# Reshaping a minibinder for the ParE toxin

Our target is the ParE toxin of the parDE type II toxin-antitoxin system from an unclassified Candidatus Kentron.

Target sequence: MKESRVRLSEKTDESLYEIHDYLTLSGSNVDLASAFVAGLGNYMEKALSFFPGRFPLYKGNIRRAVYPKNTNYLICFEINEDSAEVFVLDVVNARRYTRYKDLM

Starting binder: MDIIDFYVKLLKKAPPKTWREVFHFQLWVYREFFKQLFSSGFSEEEKKELIKKFRKLLKKERKKMYKKVEELEKEEEEE

None of these binders has been made or tested, so every structure and binding effect here is a prediction.

## Helix 2 and the target's strand

Let's begin with L27F+F34V, on the binder's helix 2. L27 rests on target V37 and A38, and F34 on target H20, T24 and V30. Assuming the binder acquires both swaps, the predicted complex is far less stable. F27 shifts toward target Y17, H20 and S34, while V34 keeps only V30. Extra bulk at one site or lost reach at the other could be responsible. The starting design remains the current lead.

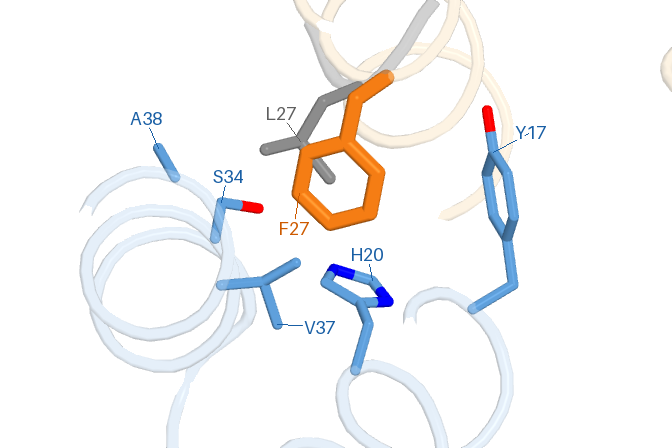
L27F, with the old side chain in gray, the new in orange, and target Y17, H20, S34, V37 and A38 in blue. In every panel, a dashed line is a polar contact in that particular model; the discussion ignores those that don't recur across predictions.

Next is H24L+L58W. H24 touches target A38 and hydrogen-bonds to N42, while L58, on helix 3, grazes target Y17. In this mutant, modelled recognition is much poorer. W58 does settle against Y17, but L24 finds no steady partner, and binder K59 loses its salt bridge to target E10. Vacating the N42 patch may cost us, as may fitting in a tryptophan.

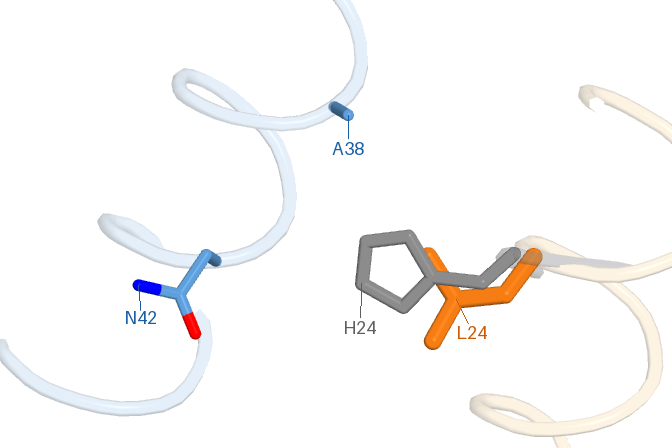
H24L beside target A38 and N42.

Now take W19E+K63R. W19 lies against R7 on the target's strand, and K63 just reaches target E10. If we make these swaps, the binder is expected to bind better. E19 forms salt bridges with target R5 and R7, and R63 forms one with E10. Both match opposite charges, but we can't tell which supplies the gain. This becomes the current lead.

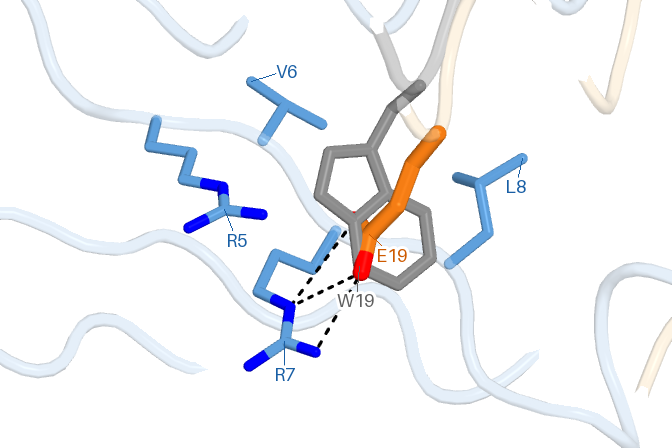
W19E with target R5, V6, R7 and L8.

To that we add L10I+H24F+F34L. L10 has no steady target contact, H24 hydrogen-bonds to target N42, and F34 covers target H20, T24 and V30. Applied to the current lead, the trio favors predicted binding. F24 lies across target A38 and N42, L34 holds V30, and I10 stays out of the interface. Perhaps a flat ring at 24 covers a surface that leucine misses, though no swap is isolated here. We carry all three forward.

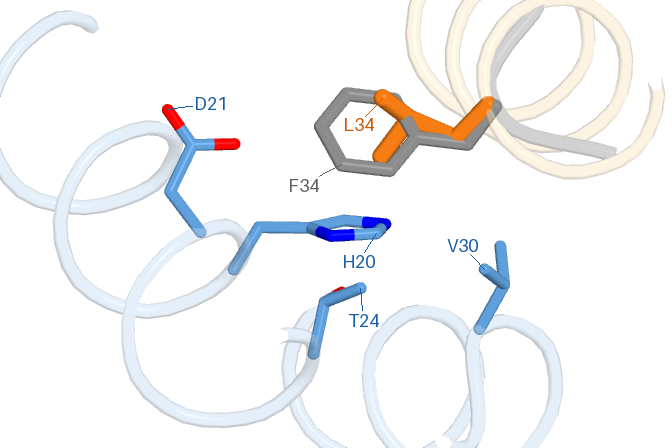
F34L among target H20, D21, T24 and V30.

What about E19Y+R55K? E19 pairs with target R5 and R7, while R55 leans on target Y17 and pairs with D21. With these swaps, the computed complex is about as stable as before. Y19 rests against both arginines, and K55 keeps the D21 salt bridge. Position 19 apparently can do without a negative charge. We stay with the current lead.

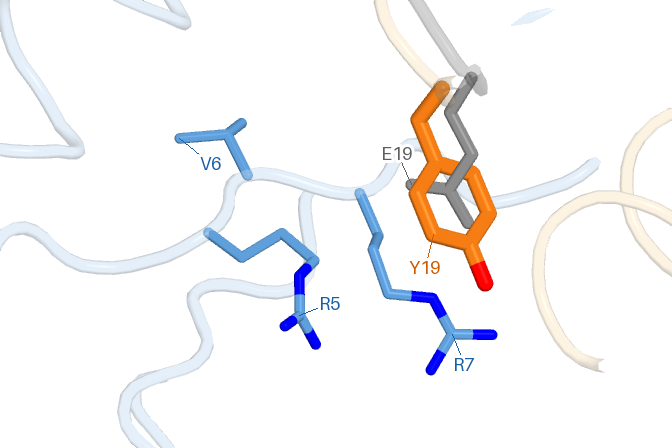
E19Y next to target R5, V6 and R7.

## Around target D21 and D31

We turn to R31Y+F38L. In the current lead, R31 touches target S34, and F38 sits on target T24 and L25. Predicted recognition is poorer in this mutant. Y31 contacts target V30 and S34 and hydrogen-bonds to D31, but binder K35 loses its salt bridge there, and L38 only skims the surface. The likely costs are an acid left without its positive partner, thinner packing, or both.

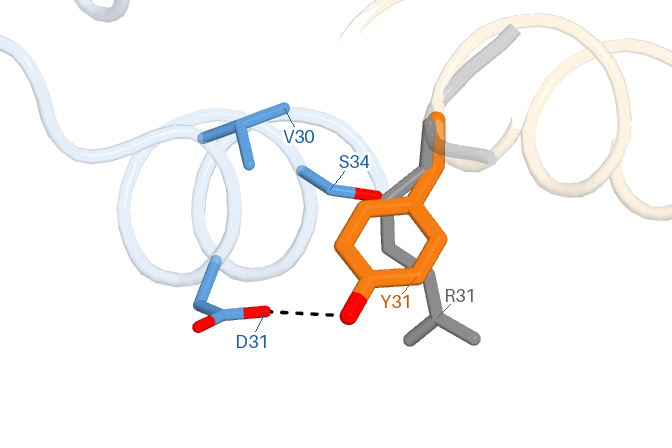
R31Y with target V30, D31 and S34.

Consider Y30F+K35R. Y30 lies against target Y17 and H20 and hydrogen-bonds to D21; K35 touches target V30 and pairs with D31. Make both swaps, and the binder is predicted to bind about equally well. F30 keeps the ring contacts, and R35 keeps the salt bridge. That suggests the tyrosine hydroxyl is dispensable, but neither swap is kept.

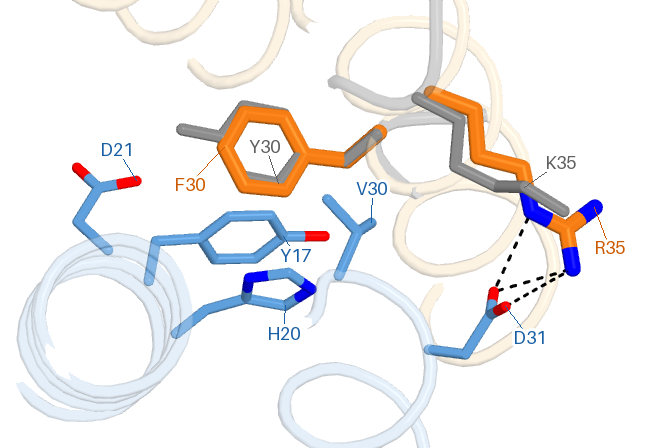
Y30F+K35R with target Y17, H20, D21, V30 and D31.

Then comes R20K+Y30Q+E73Y. R20 hydrogen-bonds to target N42 and pairs with E45, Y30 meets target Y17, H20 and D21, and E73 pairs with target R5. Together, these swaps strongly disfavor modelled binding. Q30 hydrogen-bonds to both H20 and D21, while K20 and Y73 touch E45 and R5 without salt bridges. An extra hydrogen bond seems poor compensation for losing an aromatic ring and those charge pairs.

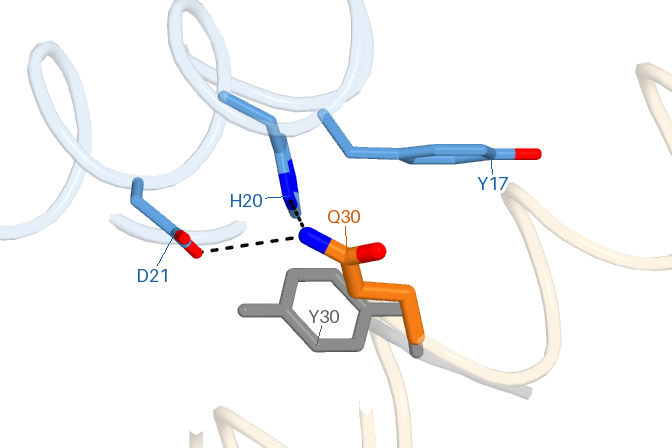
Y30Q facing target Y17, H20 and D21.

## The binder's loops and central contact face

Our next mutant is P15K+E79Q. Both residues sit in binder loops, with no steady hold on the target. Assuming the binder takes these swaps, we expect a more stable complex. Neither K15 nor Q79 gains a lasting contact, so the interface doesn't explain the result. The pair joins the current lead.

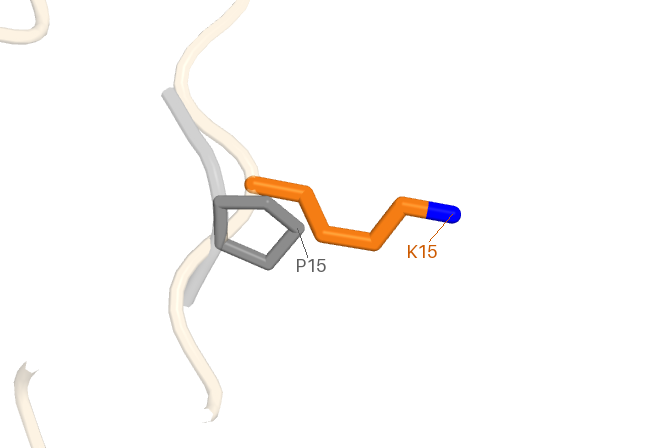
P15K, with no target residue near enough to draw.

Back on helix 2, we try F23I+R31S. F23 nestles against target L8, L16 and G41; R31 now touches target V30 and S34 and pairs with D31. In this mutant, computed recognition is poorer. I23 contacts target D13 and Y17 instead, and S31 hydrogen-bonds to target H20 and S34. Leaving a hydrophobic patch and giving up a salt bridge are both plausible causes.

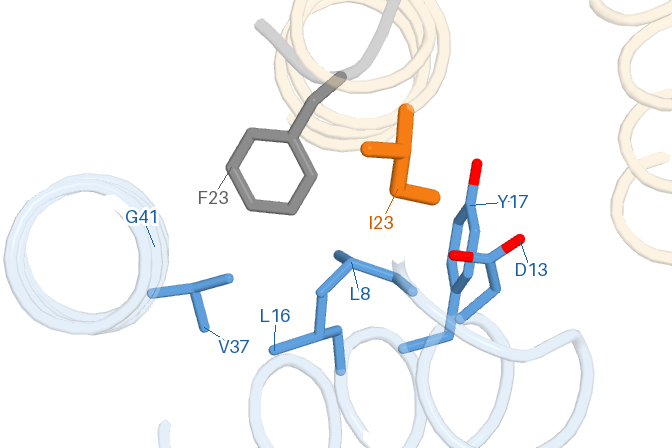
F23I amid target L8, D13, L16, Y17, V37 and G41.

## Helix 3 and its neighbours on helix 2

Here is R55S+R62V+Y66H. R55 pairs with target E14 and D21, R62 also pairs with E14, and both lean on target Y17. Y66 brushes target D13. If we make the three swaps, the binder is predicted to bind worse. H66 gains a hydrogen bond to D13, but S55 lets go, V62 hardly reaches, and binder E19 loses its salt bridges. This acidic stretch of the target probably prefers long, positive side chains.

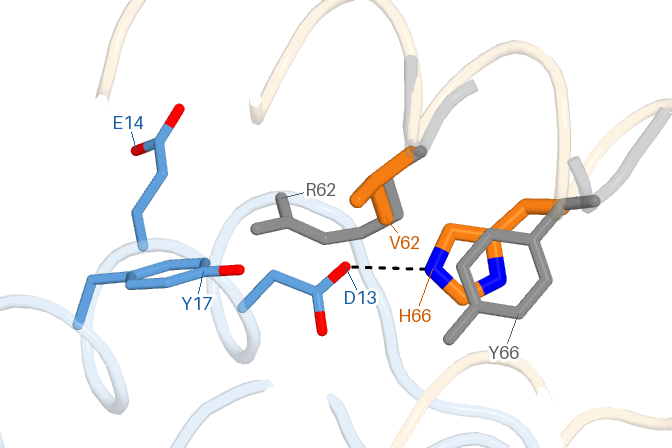
R62V+Y66H near target D13, E14 and Y17.

Now R31P+L34Y. Both original residues touch target V30, and R31 also meets target S34 and D31. Applied to the current lead, this pair heavily disfavors predicted binding. Y34 reaches target T24 and hydrogen-bonds to D21, but P31 keeps only V30, and binder K35 loses packing nearby. Proline removes a charge and lacks the backbone NH that a helix uses, so it may distort helix 2, though the tyrosine could share the blame.

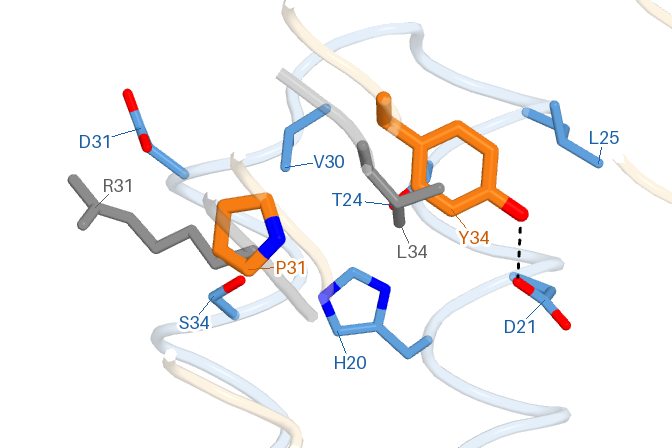
R31P+L34Y with target H20, D21, T24, L25, V30, D31 and S34.

Take R20K+I51K+R62F. R20 engages target N42 and E45, I51 grazes target D21, and R62 meets target D13, E14 and Y17. With these swaps in place, the modelled complex is much less stable. K51 gains a salt bridge to D21, yet K20 scarcely reaches N42 and F62 has no steady partner. Both mutants carrying K20 lose the E45 salt bridge, hinting that arginine's reach and forked tip matter, although other swaps accompany it each time.

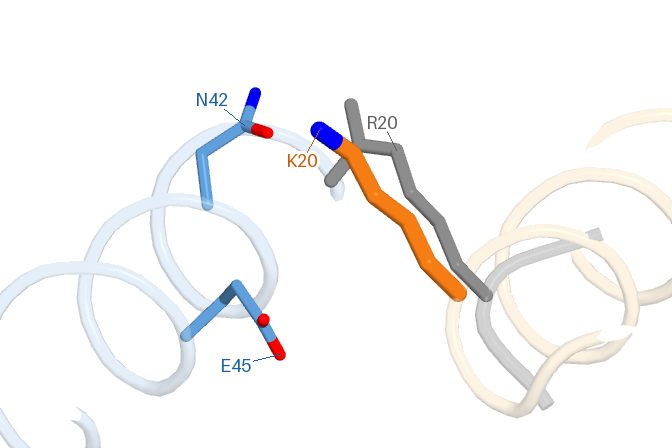
R20K beside target N42 and E45.

## The rim and the middle of the interface

What happens with E19R+L34I? E19 pairs with target R5 and R7, and L34 touches target V30. In this mutant, predicted recognition is essentially intact. I34 keeps V30, and R19 lies against R7 despite their like charges. Position 19 looks tolerant, then, though a new salt bridge from binder R62 to target D13 may offset a loss. The current lead stands.

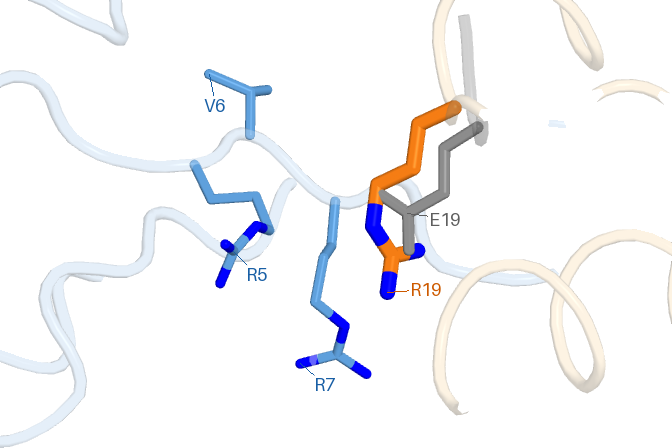
E19R alongside target R5, V6 and R7.

We move to D5K+F38L+I51R. Binder D5 has no steady target contact, F38 covers target T24 and L25, and I51 just reaches target D21. If these swaps are made, the binder is expected to bind about as well as before. L38 again makes only glancing contact, K5 stays uninvolved, and R51 forms a salt bridge with D21. Either a gain balances a loss or neither matters much. We don't adopt them.

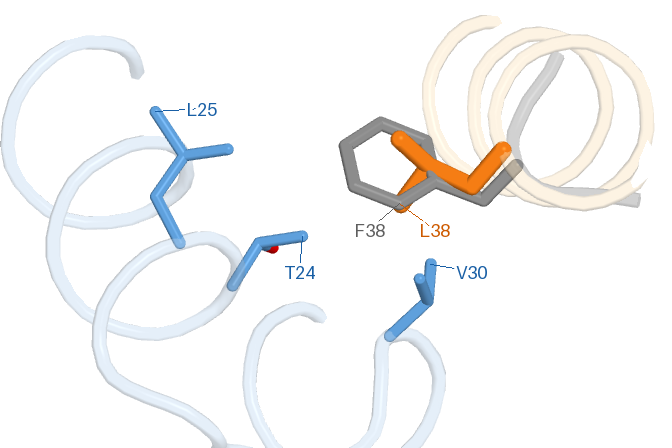
F38L with target T24, L25 and V30.

Now consider L27V+R55Q+L58V. L27 rests on target V37 and A38 and has a backbone hydrogen bond with target Y17. R55 pairs with target E14 and D21, and both it and L58 touch Y17. Applied to the current lead, the set strongly disfavors computed binding. V27 touches only target S34, Q55 trades its salt bridges for a hydrogen bond to D21, and V58 still meets Y17. Lost hydrophobic fit at 27 and lost charge at 55 are the likeliest explanations.

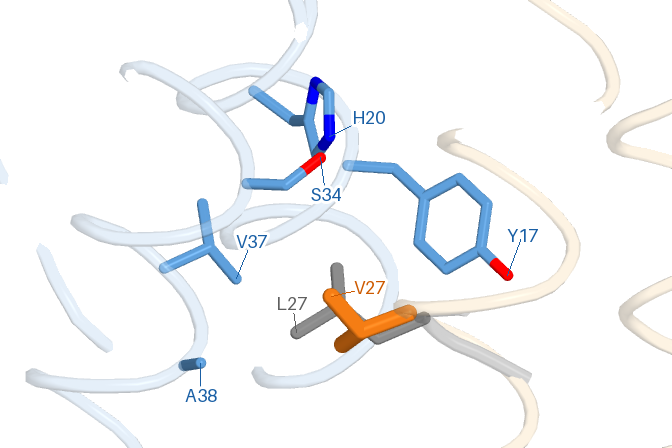
L27V among target Y17, H20, S34, V37 and A38.

## The whole interface

The best design overall carries L10I+P15K+W19E+H24F+F34L+K63R+E79Q. Its predicted binding is far better than the starting design's, and its interface is modelled with confidence.

Final binder: MDIIDFYVKILKKAKPKTEREVFFFQLWVYREFLKQLFSSGFSEEEKKELIKKFRKLLKKERRKMYKKVEELEKEEEEQ

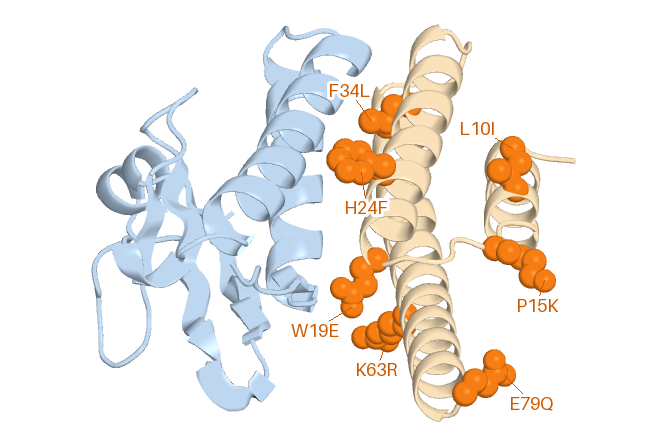
The final complex, with the target in pale blue, the binder in pale orange, and side chains that differ from the start as orange spheres.

So what does this target want? Because the swaps come in groups, each preference is an inference. The predictions favor a hydrophobic stripe along binder helix 2: F23 against target L8 and L16, F24 over A38 and N42, L27 on V37 and A38, and an aromatic ring at binder position 30 against target Y17 and H20. Leucine or isoleucine suits position 34, facing target V30.

Around that stripe, they favor long, positive side chains: binder R20 for target E45, R31 and a lysine or arginine at 35 for target D31, and basic residues at 55, 62 and 63 for target D21, E14 and E10. Binder position 19 is flexible in what it accepts.

The mutants predicted to bind worse tell us what to avoid: resizing L27, removing the rings at 23 or 30, putting proline in helix 2, and trading the salt bridges around the stripe for neutral contacts.